# Fitting a Minibinder to a Chlorovirus Thioredoxin

A phenylalanine cradled between two binder helices marks this site on the target, a thioredoxin from an unclassified Chlorovirus. The binder is a 66-residue minibinder.

Target sequence: MRTFHFCRYTYISTKHHYVFCLDYYIRMQTISVGTHLQLFRGIQSGRRHAIVKFTSKGCLACRKMTREFAKMSEVPVDVYDVEYFDNKALGNFFSIKSVPTAILFEGGAQIYRVSGIKGVQDFMNITSGIAANELCIINWDA

Starting binder: QRRIIMTDEELDATLNYIAKNKDKLEKRLKKRGLAEGADVQRVFIMLMANISEEEAEKALKKLIKE

Structure prediction before any mutation:
């Protein structure tokens, strides 16, 4: 096993558990959703924690939510960015009533959501707490 | 490898149908014993993510047709 360029955080704790591309696993990643199947497979079979964020162009509150989520850069969560008006069927499927709306998934199950910018901090605190616990569990199983 | 069986347009129609018919589809899931009180969204995501594209389309057609 070996440490990649973007996996340099792997080597800090214990060498047996951090020799793979752990930087991928500890960093928040943002994915622009290209297809619905990409999204569903990401939710179910990707990282244990995923956020689906519905936004639109020109939405000021959406830009604020995106800036707040960027503060989770060291949280092991995938953020799937969905343009609401280009994906109304997905919006209907997830019962999206307004933008911005973000939904937190754990192992494919919806566990929390926020609409608008009110409550974004609570959403981020829940996400960070749950995802950080997963990293601690992985690190201790060695 | 199989080619993609369901177009984005067909998937959109399916997603809209599920959204409109959530309660009906959840009753069908209960009748088939798949999960008591099942969330149809959760079941659909699991089907689409966890089986081949061919099997997902077959399962989806069954769910929608009834």
């Amino acid at each position: 096993m070996r440490t990649f360029h973007f996996c340099r955080y792997t080597y800090i704790s214990t060498k047996h558990h951090y020799v793979f591309c752990l930087d991928y696993y500890i960093r928040m990643q943002t994915i622009s959703v290209g297809t619905h199947l990409q999204l569903f497979r990401g939710i179910q079979s990707g990282r244990r924690h995923a956020i689906v964020k519905f936004t639109s162009k020109g939405c000021l509150a959406c830009r604020k939510m995106t800036r707040e989520f960027a503060k989770m850069s060291e949280v092991p969560v995938d953020v799937y960015d969905v343009e609401y008006f280009d994906n109304k069927a997905l919006g209907n499927f997830f019962s999206i009533k307004s933008v911005p709306t973000a939904i937190l998934f754990e192992g494919g199950a919806q566990i929390y959501r926020v609409s608008g910018i009110k409550g974004v901090q609570d959403f981020m605190n829940i996400t960070s707490g749950i995802a950080a616990n997963e990293l601690c569990i992985i690190n201790w199983d060695a | 490898q199989r080619r993609i069986i369901m177009t984005d347009e067909e998937l959109d129609a399916t997603l809209n149908y599920i959204a409109k018919n959530k309660d009906k589809l959840e009753k069908r899931l209960k009748k088939r014993g798949l999960a008591e009180g099942a969330d149809v969204q959760r079941v659909f995501i699991m089907l689409m993510a966890n089986i081949s594209e061919e099997e997902a389309e077959k399962a989806l057609k069954k769910l929608i047709k009834e």

That phenylalanine is target F93, which forms a hydrophobic patch with target F40. However plausible they seem, all structures and binding effects here are computed, not measured. Each mutant is built on and compared with the baseline, the best design so far. Substitutions always refer to the binder.

## 1. F44Y

Problem: Is the F44Y mutant predicted to bind better than the starting design?

Solution: Probably not; they are expected to be even. On binder helix 2, either ring rests against target F40 and F93, and the added hydroxyl gains no partner. The baseline stands.

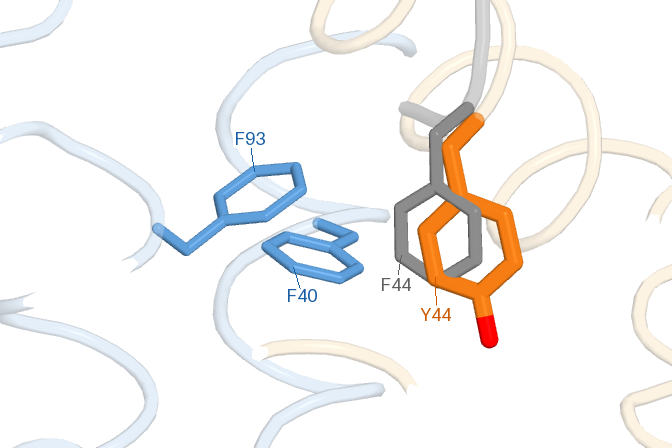
F44Y beside target F40 and F93, with the old side chain gray, the new one orange and target residues blue. Only one of the repeated predictions is pictured each time, with dashes for its possible hydrogen bonds; the text follows the consensus of the predictions, so the two can differ.

## 2. R42E/M48K

Problem: Would R42E/M48K make the binder better?

Solution: Probably not; it looks worse and is dropped. On helix 2, binder R42 hydrogen-bonds to the target G107 backbone and touches target G108 and A109, while binder M48 covers target L37 and F40. The mutant cannot be placed reliably. Either reversing a charge or bringing lysine against a hydrophobic surface could be responsible.

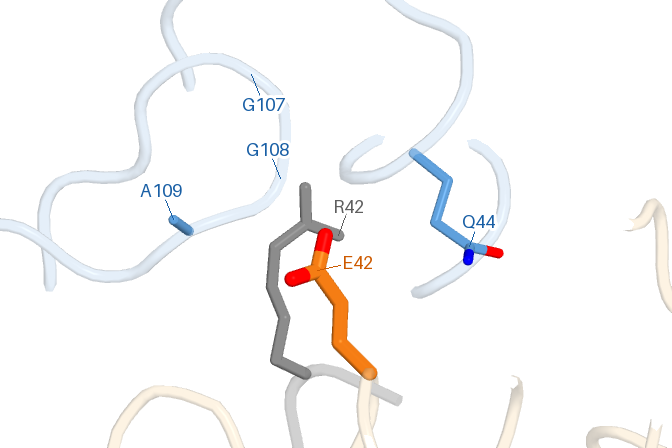
R42E near target G107, G108 and A109.

## 3. M46Y

Problem: What happens to binding in the M46Y mutant?

Solution: It likely goes up, and M46Y joins the baseline. Both methionine and tyrosine at this helix 2 position only graze target Q44, so the contacts do not explain the gain.

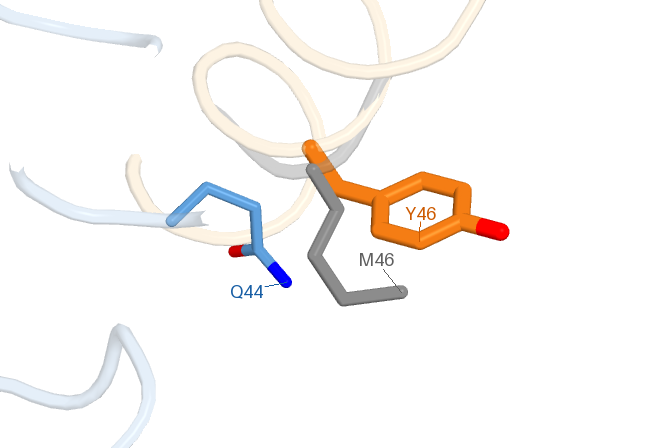
M46Y beside target Q44.

## 4. F44Y

Problem: With binder Y46 in place, does F44Y at least equal the baseline?

Solution: Yes, it is predicted to match it. Tyrosine again preserves phenylalanine's packing against target F40 and F93, suggesting that the hydroxyl is tolerated but adds nothing. The binder keeps F44.

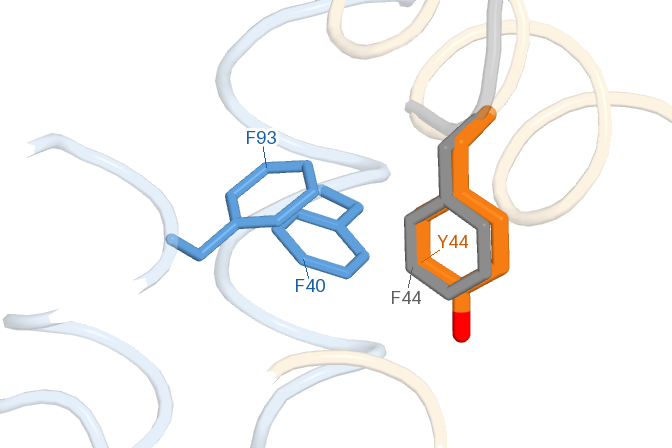
F44Y with target F40 and F93.

## 5. R2W/D12E

Problem: Does R2W/D12E help the binder stick to the target?

Solution: No, predicted binding worsens, and neither substitution is kept. Binder R2 lies in a loop near the like-charged target R41. Binder D12, on helix 1, hydrogen-bonds to target H36 and touches target A89. The mutant's position is uncertain. Glutamate's extra carbon may misalign that bond, although the bulky tryptophan could also be the cause.

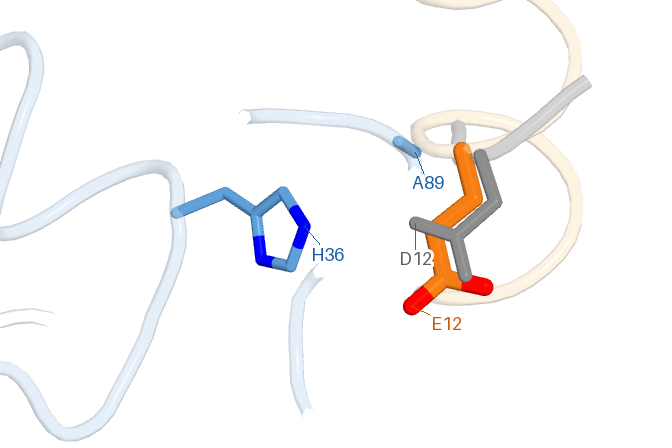
D12E near target H36 and A89.

## 6. N16H/I45M

Problem: Would N16H/I45M be preferred over the baseline for engaging the target?

Solution: No, the baseline is expected to bind far better and stays. Binder N16, on helix 1, touches target A89 and hydrogen-bonds to target N92. Binder I45, on helix 2, nestles among target F40, I43, F93 and F94. No dependable complex emerges for the mutant. Histidine may spoil the bond, or flexible methionine may fit the pocket less well than branched isoleucine.

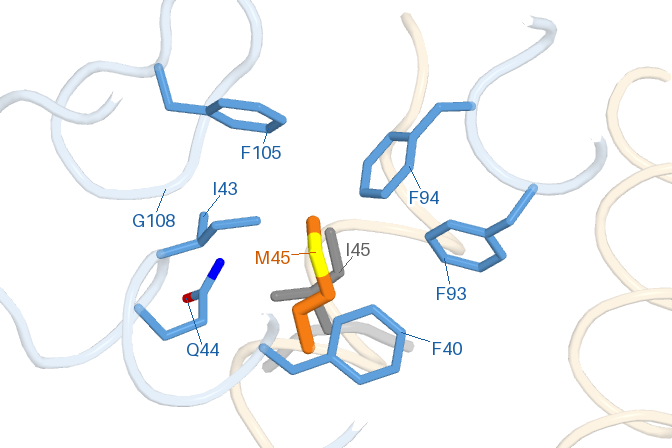
I45M among target residues including F40, I43, F93 and F94.

## 7. F44H

Problem: If the F44H mutant were built, would it beat the baseline?

Solution: Probably not; it would fall far short, so binder F44 remains. Phenylalanine meets target F40 and F93, whereas the histidine mutant finds no convincing binding position. Since tyrosine is tolerated, histidine's more polar ring may be a poor partner for this greasy patch.

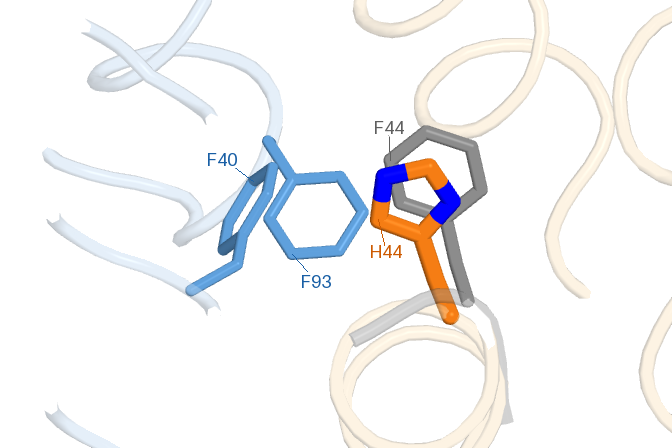
F44H beside target F40 and F93.

## 8. A19S

Problem: Would A19S improve the binder?

Solution: Probably not; it looks worse and is set aside. Binder A19, on helix 1, rests against target N92, but the serine mutant's contacts cannot be trusted. Serine favors helices less than alanine does, and its hydroxyl may be costly to shield from water.

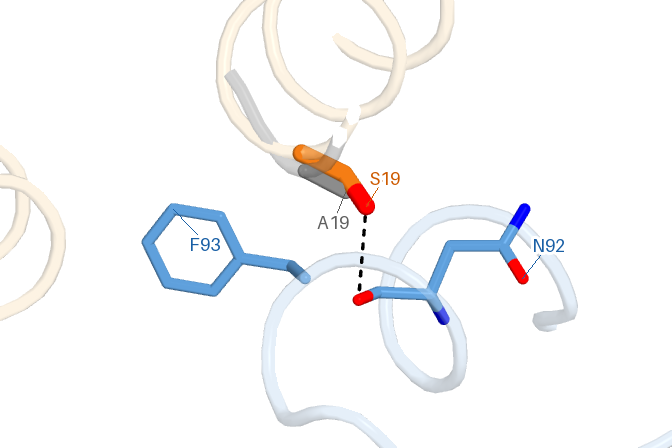
A19S near target N92 and F93.

## 9. R2E

Problem: How does binding respond to R2E?

Solution: It likely stays put, and so does the baseline. Glutamate removes the binder loop's positive charge near target R41 but forms no lasting contact itself. The apparent repulsion therefore seems to matter little.

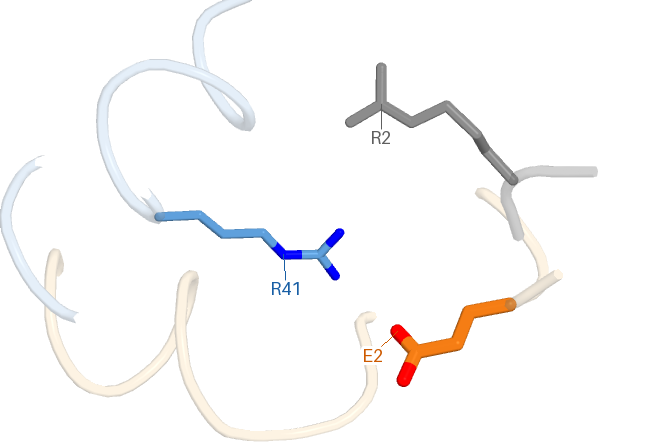
R2E and target R41, with the old binder laid onto the new pose.

## 10. R2M/D12Y

Problem: Is R2M/D12Y at least as good as the baseline?

Solution: No, it is predicted to fall far short and is discarded. Its placement on the target is unresolved. Tyrosine may break binder D12's hydrogen bond to target H36 and crowd target A89. The tolerance of R2E points toward position 12 as the cause, but no mutant changes that position alone.

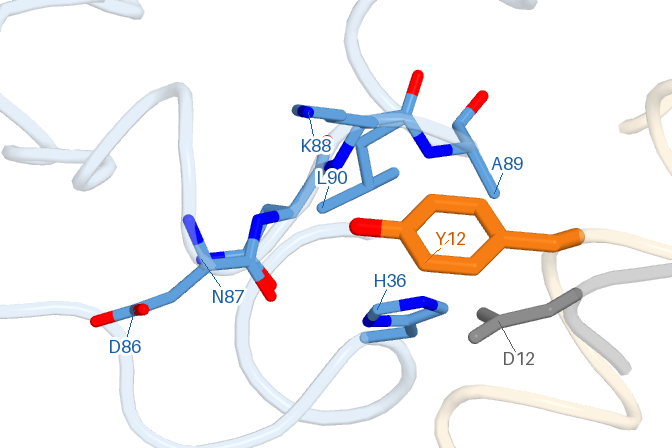
D12Y near target H36, A89 and L90, with the mutant laid onto the earlier design's pose.

## 11. L11M/R42Y

Problem: Is L11M/R42Y expected to make the binder hold the target more tightly?

Solution: Yes, modelled binding improves, and both substitutions are carried forward. On helix 1, binder L11 touches target H36, while M11 also reaches target F40. Meanwhile, binder L15 loses contact with both. Binder Y42 gives up arginine's hydrogen bond to the target G107 backbone and lies against target G108 and A109. Methionine's reach may help, as may a flat ring over small residues, but neither can be credited separately.

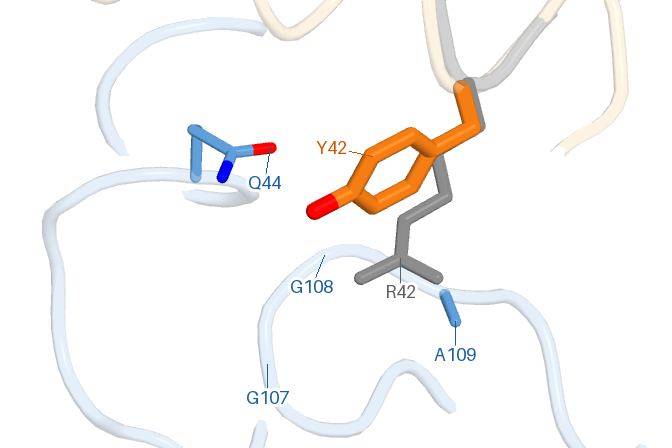
R42Y beside target G107, G108 and A109.

## 12. I51L

Problem: Would I51L be preferred over the baseline?

Solution: Yes, it is expected to bind better and becomes the baseline. Neither side chain at this binder loop position touches the target consistently, so the contacts offer no explanation. Moving the side chain's branch point might subtly reshape the loop.

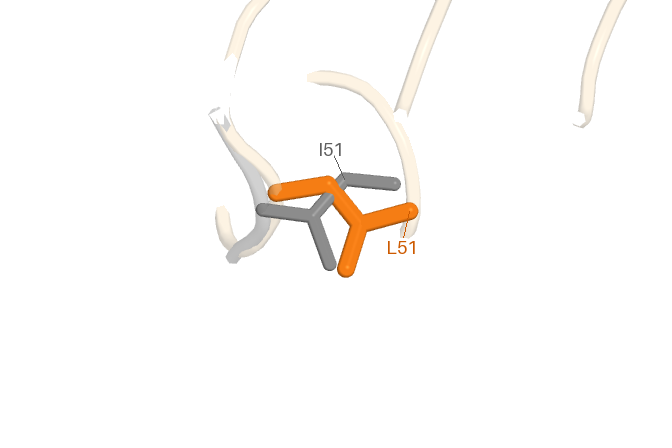
I51L, with no target residue close enough to be drawn.

## 13. Y46F

Problem: Assuming Y46F were made, would it outdo the baseline?

Solution: Probably not; they would be level, and binder Y46 stays. In this baseline the tyrosine leans on target Q44, and phenylalanine does the same. The hydroxyl thus appears dispensable.

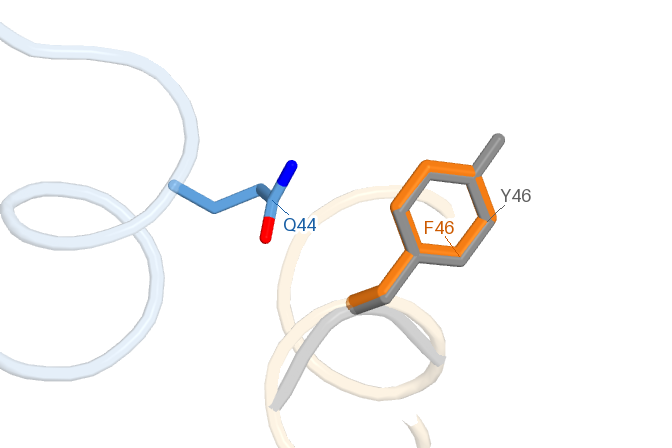
Y46F beside target Q44.

## 14. F44V

Problem: Would F44V make a better binder?

Solution: Probably not; it looks unchanged and is not adopted. Valine keeps contact with target F93 but not target F40. Binder M11 also leaves target F40, while binder L15 regains target H36 and F40, perhaps compensating. Taken with the tyrosine and histidine mutants, this suggests that hydrophobic character matters more here than a ring.

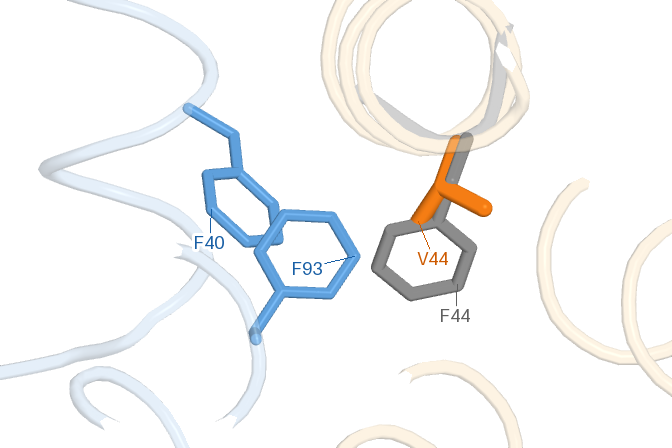
F44V with target F40 and F93.

## 15. I18P/Q41W

Problem: What happens to binding with I18P/Q41W?

Solution: It likely drops sharply, and the baseline stands. Binder I18 on helix 1 and binder Q41 on helix 2 both touch target F93, and the glutamine also hydrogen-bonds to its backbone. The mutant has no credible docked arrangement. Proline may disrupt helix 1, and tryptophan may sacrifice the bond or prove too bulky.

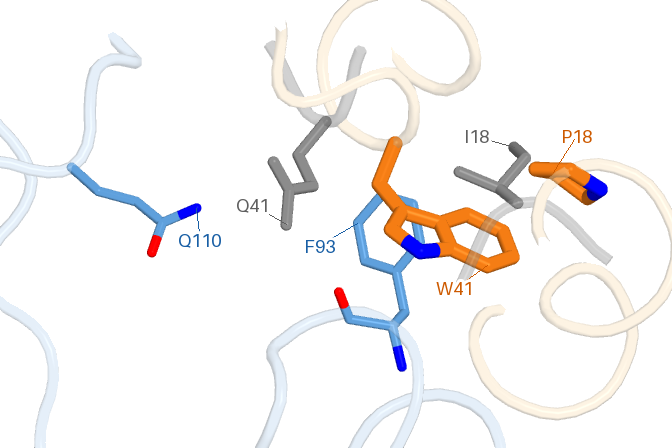
I18P and Q41W near target F93 and Q110, with the mutant laid onto the earlier design's pose.

## 16. A49G

Problem: Does A49G clear the bar set by the baseline?

Solution: No, its computed binding falls short, so alanine stays. On helix 2, binder A49 tucks against target F40, R41 and Q44. Glycine exchanges that packing for a backbone hydrogen bond to target S45. Binder M11 loses target F40 as binder L15 regains target H36 and F40, but the same shift accompanies F44V without harm. The missing methyl group or a looser helix is the likelier cause.

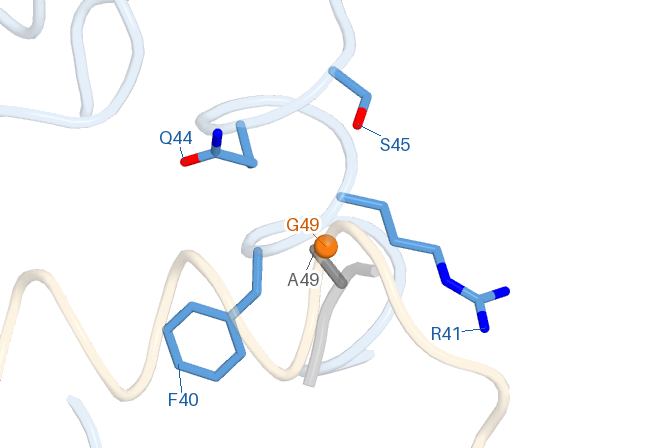
A49G among target F40, R41, Q44 and S45.

## 17. L47I

Problem: Does L47I strengthen the binder's modelled grip on the target?

Solution: Yes, predicted binding improves, and L47I is kept. Neither leucine nor isoleucine at this helix 2 position makes a persistent target contact. The contacts leave the gain unexplained, though altered packing within the binder is possible.

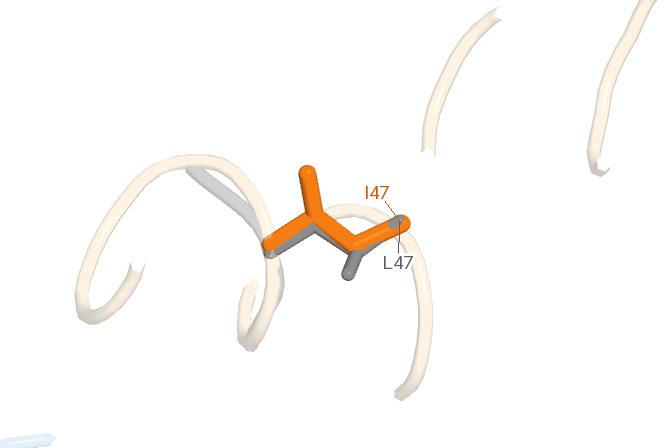
L47I, with no target residue near enough to appear.

## The resulting design

The best design overall carries L11M/R42Y/M46Y/L47I/I51L. It is predicted to bind far better than the start, and its confidently modelled interface includes a hydrogen bond from binder N50 to target Q44.

Final binder: QRRIIMTDEEMDATLNYIAKNKDKLEKRLKKRGLAEGADVQYVFIYIMANLSEEEAEKALKKLIKE

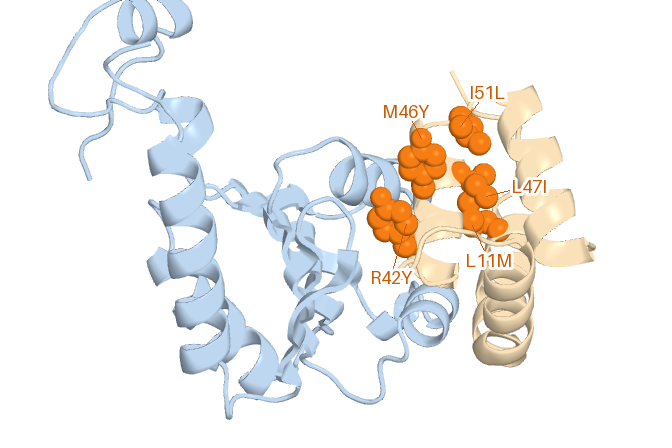
The whole final complex, with the target pale blue, the binder pale orange and side chains that differ from the start as orange spheres.

## What this target wants from a binder

The predictions favor hydrophobic cover over target F40 and F93, supplied by binder M11, L15 and I18 on helix 1 and F44, I45, M48 and A49 on helix 2. Binder position 44 accepts phenylalanine, tyrosine or valine. Around this core, the favored designs keep hydrogen bonds from binder D12, N16 and Q41 to target H36, N92 and the F93 backbone, respectively.

Elsewhere on the binder, the predictions favor an aromatic ring at 46, M11 together with Y42, and alanine at 19 and 49. They also favor I47 and L51, although neither steadily touches the target.

They argue against histidine at binder position 44, serine at 19 and glycine at 49. The substitutions R42E/M48K, R2W/D12E, R2M/D12Y, N16H/I45M and I18P/Q41W are disfavored as pairs, which suggests caution about placing charge on the hydrophobic patch, enlarging hydrogen-bonding side chains or putting proline inside a helix.